# Minibinder design against a nucleic acid/nucleotide deaminase

The target was the nucleic acid/nucleotide deaminase of a polymorphic toxin system from Actinocrispum wychmicini, or possibly one domain of it.

Target sequence: MSASITNSHGDSYPPQAAGLVENLPQRVTPSAQERTVGVTRIGDRVLPPIMSGYDPVFSELACRRLAAIGIDPAMLKSHVEVKLAALMIDTGQTQATVAINYTPCGFEVRRFAPDTCHRVLDDMLPPGYTLTVYGTTQDNAPFEWTYGRRNG

Starting binder: SDEEERIMRILPILMRNFADVVAKEEKEEEDEDDEYRKEEIREAREELIQQMKILIELMEIIMEKRRQ

In silico complex, binder last:
């Protein structure tokens, strides 16, 4: 059995993301024109997709949460993972998984990169909240990372 | 609980915020004379309505937990 699953676009994801990745668009190419899409599962429900980009409700929730931890929200407030984390906090959803057609920003950077999703999600989520992100890398490998502080 | 009460207070506020933005964008589309700009406003409003569906699902999750 393969350690990954492949959706209709040929993008490889962790097998645990089955049921989420079938409706994702192809992996984002690093261009300013393509949007990250996230398909979220909470419990046994799959939510409608969350899109990257500014929106006046979800991005403003994200902005407030980023500001509360001292992070300049200008870029991250529009990211799927950050908008979802803010929604989790405001709705009391302590556990969520999301599959995205990309990887969290900052994951592949080895030097200091303070304003990236990979750096800020652990600080943003309160104790007891966890977010697992499934993705697909530029080398077509499955990506998985769980953010949060498990000891609350 | 206090956490549950906070969440139930916040959800209507978020839904009202979405509804207010949708209504504002509907009026902006009606007031716009340029057909290209009207289409851009309409597309942004339609996307916002799709994002509201996420809140509806979250409300259903919360209400289901309360019944249990």
């Amino acid at each position: 059995m393969s350690a990954s699953i492949t959706n209709s676009h040929g993008d490889s994801y962790p097998p645990q993301a089955a049921g989420l990745v079938e409706n994702l668009p192809q992996r984002v190419t690093p261009s300013a024109q393509e949007r990250t899409v996230g398909v979220t599962r909470i419990g046994d429900r799959v939510l409608p997709p969350i899109m990257s980009g500014y929106d006046p409700v979800f991005s403003e929730l994200a902005c407030r949460r980023l500001a509360a931890i001292g992070i300049d929200p200008a870029m991250l407030k529009s990211h799927v993972e950050v908008k979802l984390a803010a929604l989790m906090i405001d709705t009391g959803q302590t556990q969520a998984t999301v599959a995205i057609n990309y990887t969290p920003c900052g994951f592949e950077v080895r030097r200091f990169a303070p304003d990236t999703c990979h750096r800020v999600l652990d600080d943003m989520l309160p104790p007891g909240y966890t977010l697992t992100v499934y993705g697909t890398t530029q080398d077509n490998a499955p990506f998985e990372w769980t953010y949060g502080r498990r000891n609350g | 609980s206090d956490e549950e009460e906070r969440i139930m207070r916040i959800l209507p506020i978020l839904m009202r915020n979405f509804a207010d933005v949708v209504a504002k964008e509907e009026k902006e589309e009606e007031d716009e004379d340029d057909e290209y700009r009207k289409e851009e406003i309409r597309e942004a409003r339609e996307e916002l309505i799709q994002q509201m569906k996420i809140l509806i699902e979250l409300m259903e999750i919360i209400m289901e937990k309360r019944r249990q």

Every structure here, and every gain, loss or tie in binding, was computed rather than measured.

## Round 1: L14→F

With L14→F, predicted affinity fell, and the starting design remained the parent. In the binder's first helix, L14 had rested against target L61, whereas phenylalanine met target V57. Binder F18 lost touch with target V57 and F58, and binder R6 lost its hydrogen bond to the backbone of target I89. The ring may have been too bulky here, shifting the helix at a cost that new contacts from binder E3 and E4 did not repay.

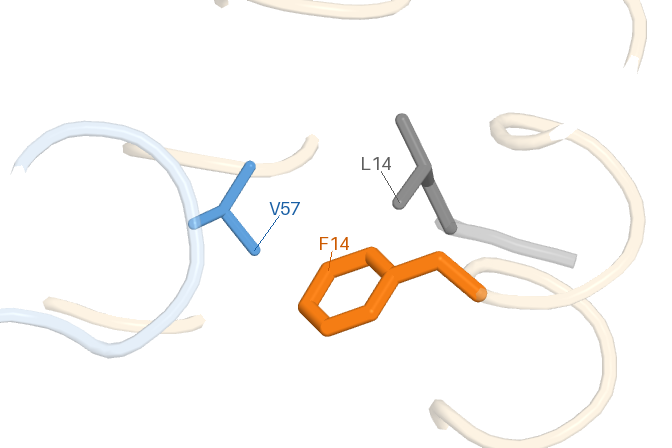
L14→F beside target V57, with the old binder laid onto the new pose, the old side chain gray, the new one orange and target residues blue. Each close-up shows one of several predicted models, with close polar atoms joined by dashes; the text goes by what most predictions agree on, which may be fewer bonds.

## Round 2: E57→I

The E57→I variant was predicted to bind about as well as the parent and was not kept. Glutamate, in the binder's second helix, had formed a salt bridge with target R45 and touched L47 and P48 in the same loop. Isoleucine lay against the same residues without the charge, so nonpolar contact may have roughly offset the lost bridge.

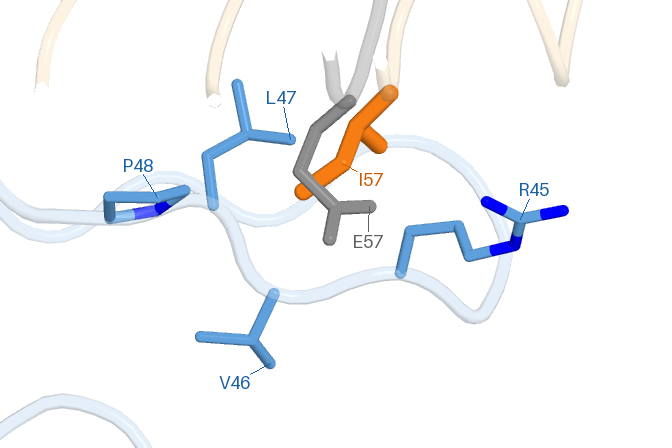
E57→I with target R45, V46, L47 and P48.

## Round 3: I62→A and E64→Y

Carrying I62→A and E64→Y, the binder was expected to be far weaker than the parent, and both mutations were dropped. Binder I62 had leaned on target T91, and binder E64 had paired with target R45. The variant could not be placed reliably on the target. Lost bulk, lost charge or the added ring could each have been responsible.

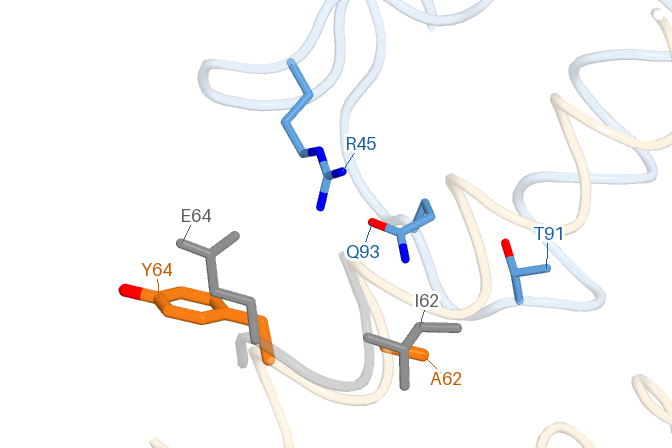
I62→A and E64→Y with target R45, T91 and Q93.

## Round 4: I62→V

The I62→V variant was computed to bind better and became the parent. Valine, one carbon smaller, kept the contact with target T91. Binder E3 gained a hydrogen bond to target Y129, binder Q51 gained one to the backbone of target P49, and binder I10 reached target D90, while binder F18 left target V57 and F58. The smaller side chain perhaps let the helices settle more favorably.

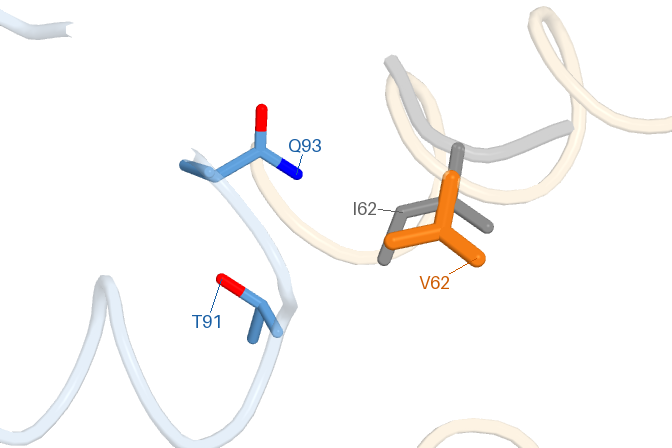
I62→V with target T91 and Q93.

## Round 5: I7→T

In the model, I7→T looked like a weaker binder, so the parent stood. Binder I7 had covered target T91 and G92, where a target helix ends. Threonine still touched T91 and hydrogen-bonded to its backbone, but no longer reached G92, and binder I10 lost target D90. Nonpolar coverage appeared to be worth more here than the added polar bond.

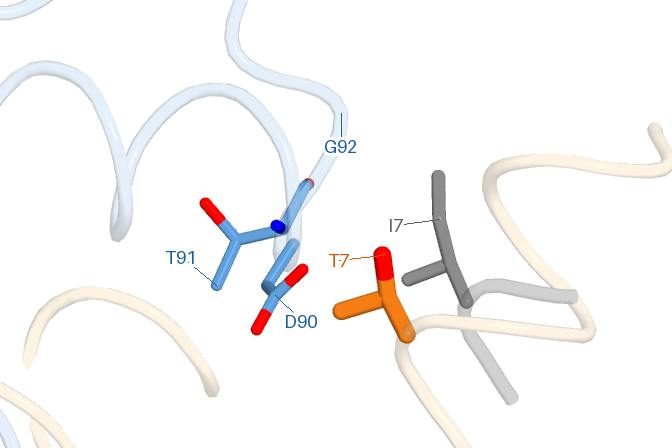
I7→T with target D90, T91 and G92.

## Round 6: E57→I

Predicted affinity declined when E57→I was made in the V62 parent, and the mutation was discarded. As before, isoleucine gave up the salt bridge while touching target R45, L47 and P48. This time the hydrogen bonds from binder E3 and Q51 that had arrived with V62 also disappeared, which may explain why a previously neutral exchange now carried a cost.

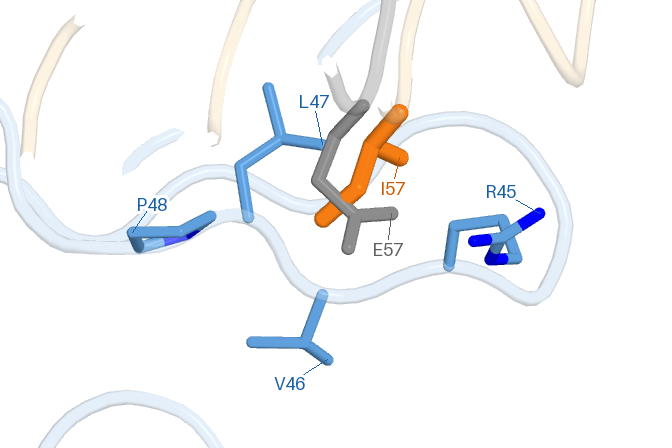
E57→I with target R45, V46, L47 and P48.

## Round 7: Q50→L and E57→I

With Q50→L and E57→I together, the design was predicted to bind better than the parent, and it took the parent's place. Binder Q50 had made no lasting contact, but leucine settled against target P49, while binder I57 again lay along target R45, L47 and P48. Binder I10 also moved from target D90 to L61. Since E57→I alone had hurt this same parent, L50 evidently made the difference, plausibly by extending nonpolar contact along the proline-rich loop. Whether it needed I57 was not tested.

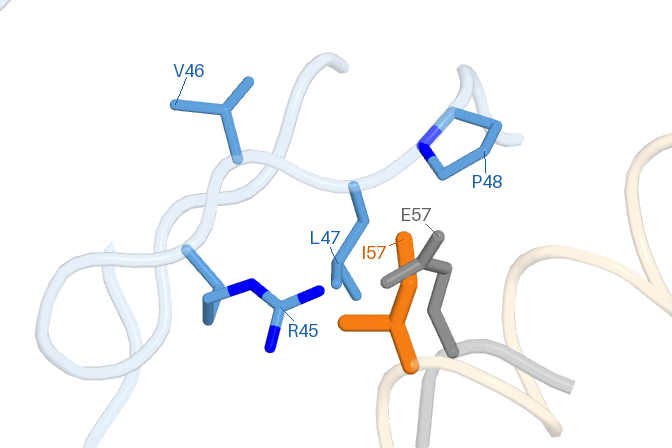
E57→I with target R45, V46, L47 and P48.

## Round 8: L14→A and L58→A

Computed binding for L14→A with L58→A was far worse, and the parent was retained. Binder L14 had by then been resting on target V57, and binder L58 on target L87, T91 and Q93. No dependable binding arrangement emerged for the variant. Stripping nonpolar bulk from both helices probably undermined the interface or the fold, though neither mutation could be blamed individually.

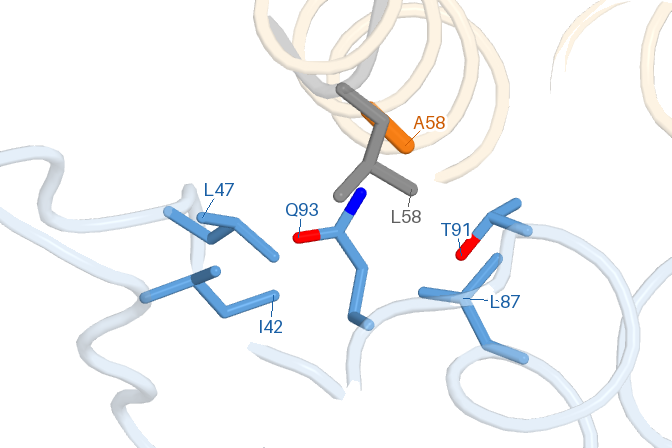
L58→A with target I42, L47, L87, T91 and Q93.

## Round 9: E3→D and K65→R

The E3→D and K65→R variant looked like a stronger binder in the prediction, and both mutations were carried forward. Binder E3 had lain against target T91 and G92, which the shorter aspartate only grazed. At the other end of the binder, arginine preserved lysine's hydrogen bond to target Q93. These contacts did not explain the gain or show which mutation supplied it.

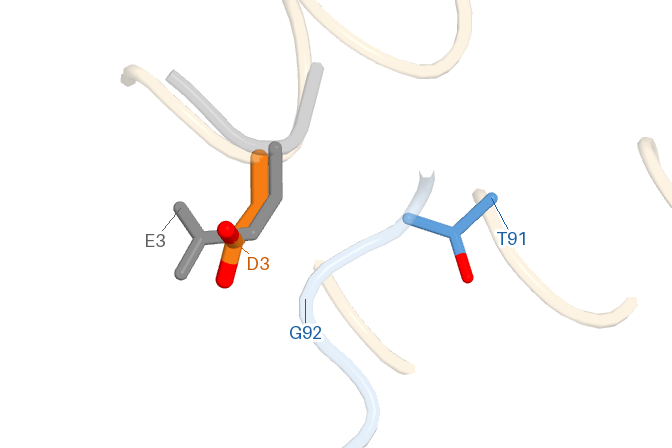
E3→D with target T91 and G92.

## Round 10: E46→K and E47→M

E46→K with E47→M lowered predicted affinity, and neither was kept. Binder position 46 stayed clear of the target with either residue. Binder E47 had formed a salt bridge with target R35 and touched target M51, although it sat near the like charge of target D55. Methionine touched M51 and D55 but could not make the bridge. That loss was a plausible cause, though the charge reversal at position 46 may have contributed.

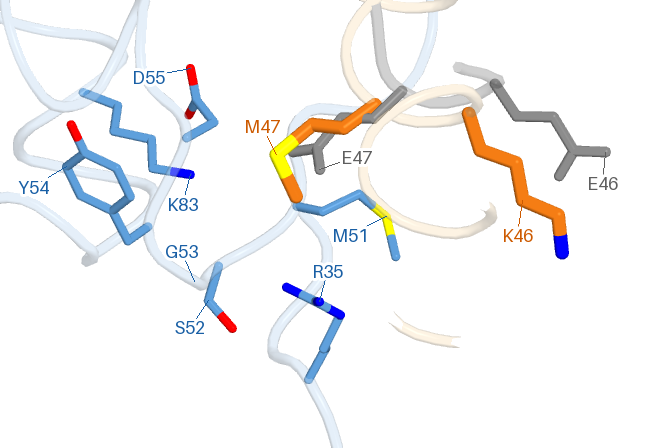
E47→M and E46→K with target R35, M51, D55, K83 and neighboring residues.

## Round 11: K53→E

The K53→E variant was modelled as binding about as well as the parent, which stayed in place. Both side chains merely brushed target P48, so charge seemed to matter little at this edge of the interface.

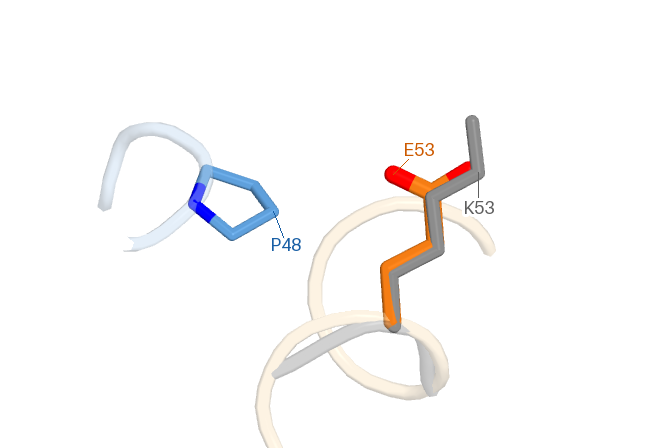
K53→E with target P48.

## Round 12: F18→Y

Carrying F18→Y, the binder was expected to be much like the parent, and the mutation was set aside. Binder F18 no longer held a persistent contact with the target, and tyrosine made none either, apparently leaving its hydroxyl nothing to gain.

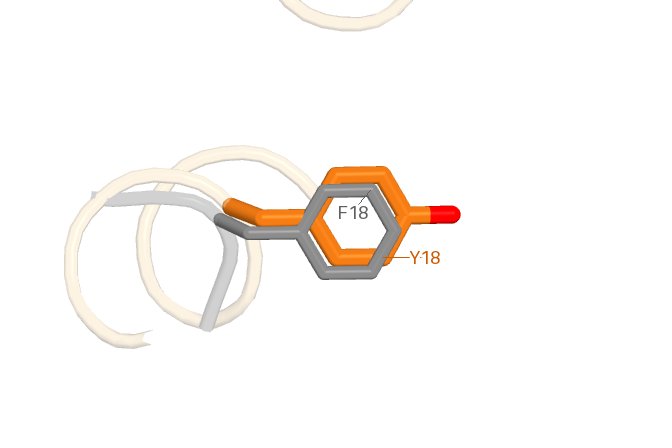
F18→Y, with no target residue close enough to be drawn.

## Round 13: R65→E

The R65→E variant was computed to bind worse and was dropped. Binder R65 had hydrogen-bonded to target Q93, which glutamate scarcely reached. Lysine had also made this bond, suggesting that the position suited a long hydrogen-bond donor.

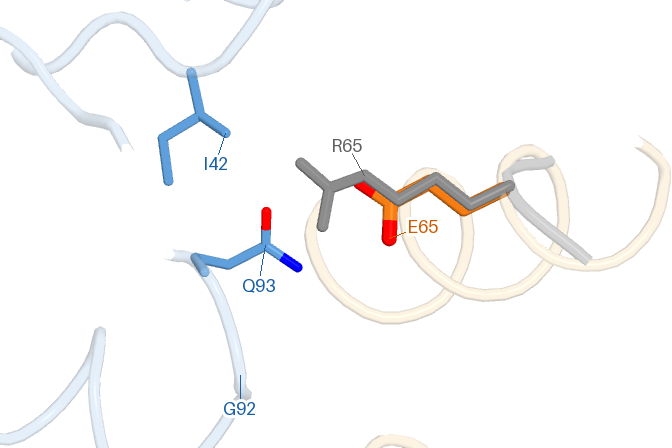
R65→E with target I42, G92 and Q93.

## Round 14: I10→L and E47→M

With I10→L and E47→M, the model pointed to a far weaker binder, and the parent was kept. Leucine maintained binder I10's contact with target L61. Methionine touched target D55 but lost both the R35 salt bridge and the M51 contact, and binder Q51 exchanged its hydrogen bond to target D55 for one to the backbone of target F58. This second setback involving M47 added to the case for glutamate, but the altered branching at position 10 could also have mattered.

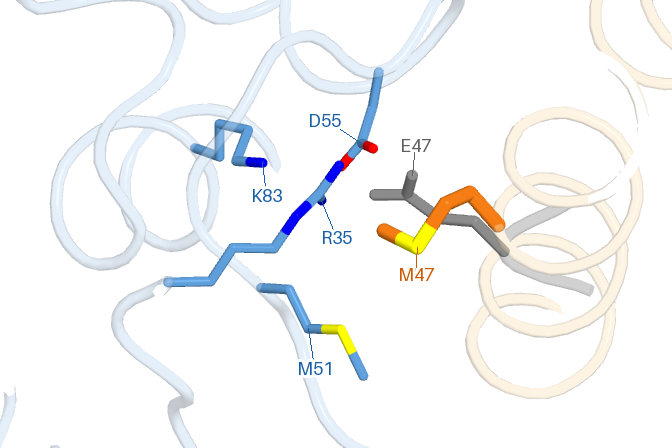
E47→M with target R35, M51, D55 and K83.

## Round 15: L14→V and K38→V

Predicted affinity was essentially unchanged by L14→V with K38→V, and neither was adopted. Valine at binder position 14 still reached target V57, while position 38 remained away from the target. Alongside round 1, this suggested that position 14 accepted a smaller aliphatic residue more readily than a ring.

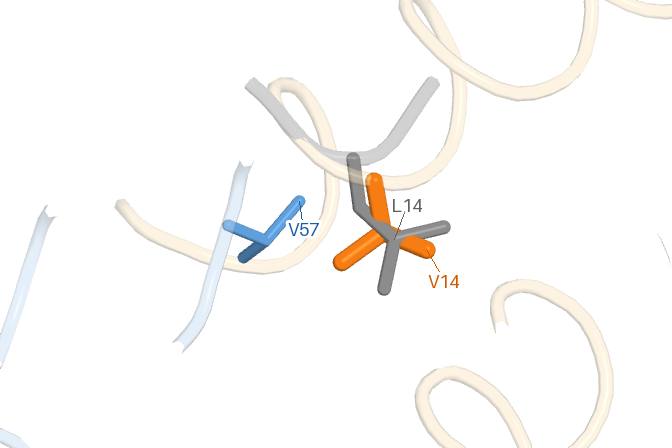
L14→V with target V57.

## Round 16: I13→V

The I13→V variant was predicted to match the parent and was not carried forward. Binder I13 had no regular partner on the target, and valine came only fleetingly near target P56, consistent with a peripheral position.

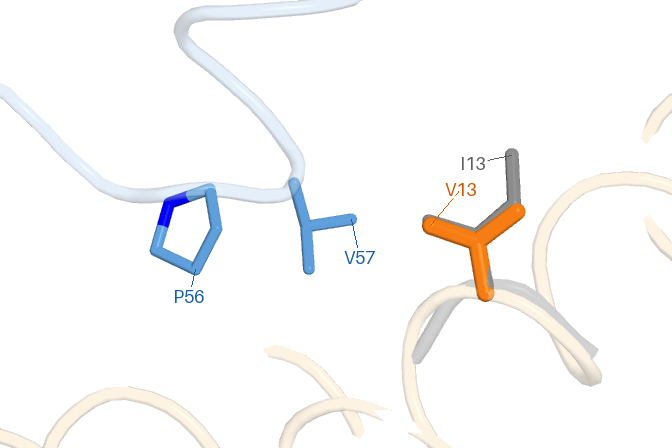
I13→V with target P56 and V57.

## Round 17: L58→V

With L58→V, expected binding stayed about level, and the parent was unchanged. Valine at binder position 58 lost target L87 but kept T91 and Q93, so reaching L87 appeared dispensable.

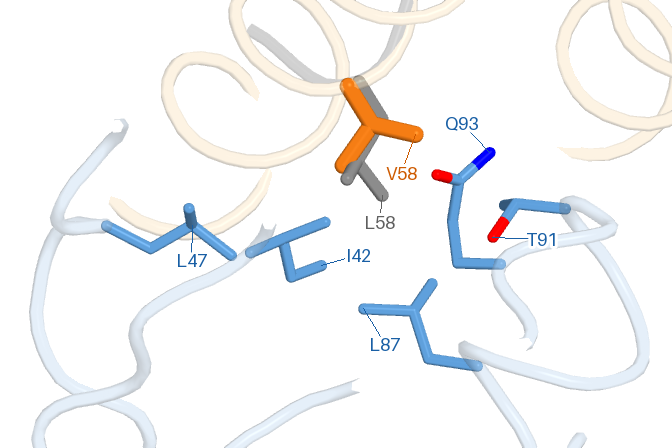
L58→V with target I42, L47, L87, T91 and Q93.

## The resulting design

The best design was the round 9 variant, combining E3→D, Q50→L, E57→I, I62→V and K65→R. It was predicted to bind far better than the starting design, with a confidently modelled interface.

Final binder: SDDEERIMRILPILMRNFADVVAKEEKEEEDEDDEYRKEEIREAREELILQMKILIILMEIVMERRRQ

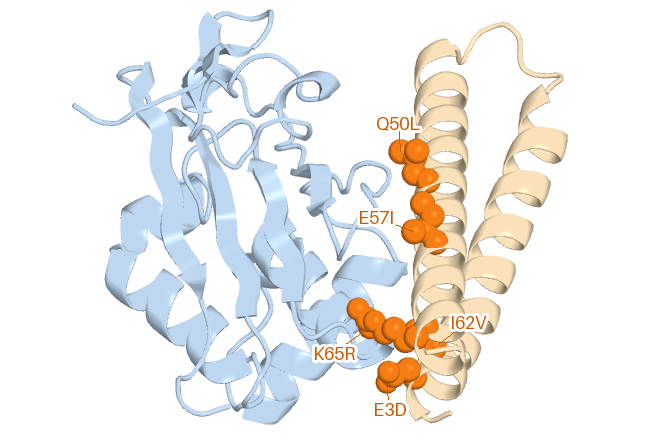
The final complex, with the target pale blue, the binder pale orange and side chains that differ from the start shown as orange spheres.

## What the target wanted from a binder

The predictions favored a largely aliphatic face spanning both helices. On the second, binder L50, I54, I57 and I61 covered the target loop from I42 to P49, with I57 part of a gain only alongside L50. Binder position 58 took leucine or valine against target T91 and Q93, and position 62 did better with valine than isoleucine. On the first helix, binder I7 met target T91, I10 met target L61, and position 14 suited leucine or valine against target V57.

Polar contacts framed that face. The predictions favored glutamate at binder position 47 for target R35, and arginine or lysine at 65 for target Q93. Binder E60 paired with target R45, Q51 with target D55, and R6 with the backbone of target I89, although those positions were never mutated. Binder positions 13, 18 and 53 tolerated the substitutions tried.

The predictions argued against threonine at binder position 7, phenylalanine at 14 and glutamate at 65. They also disfavored both variants containing M47, alanines at 14 and 58 together, and A62 with Y64, though these paired mutations left the individual causes unresolved.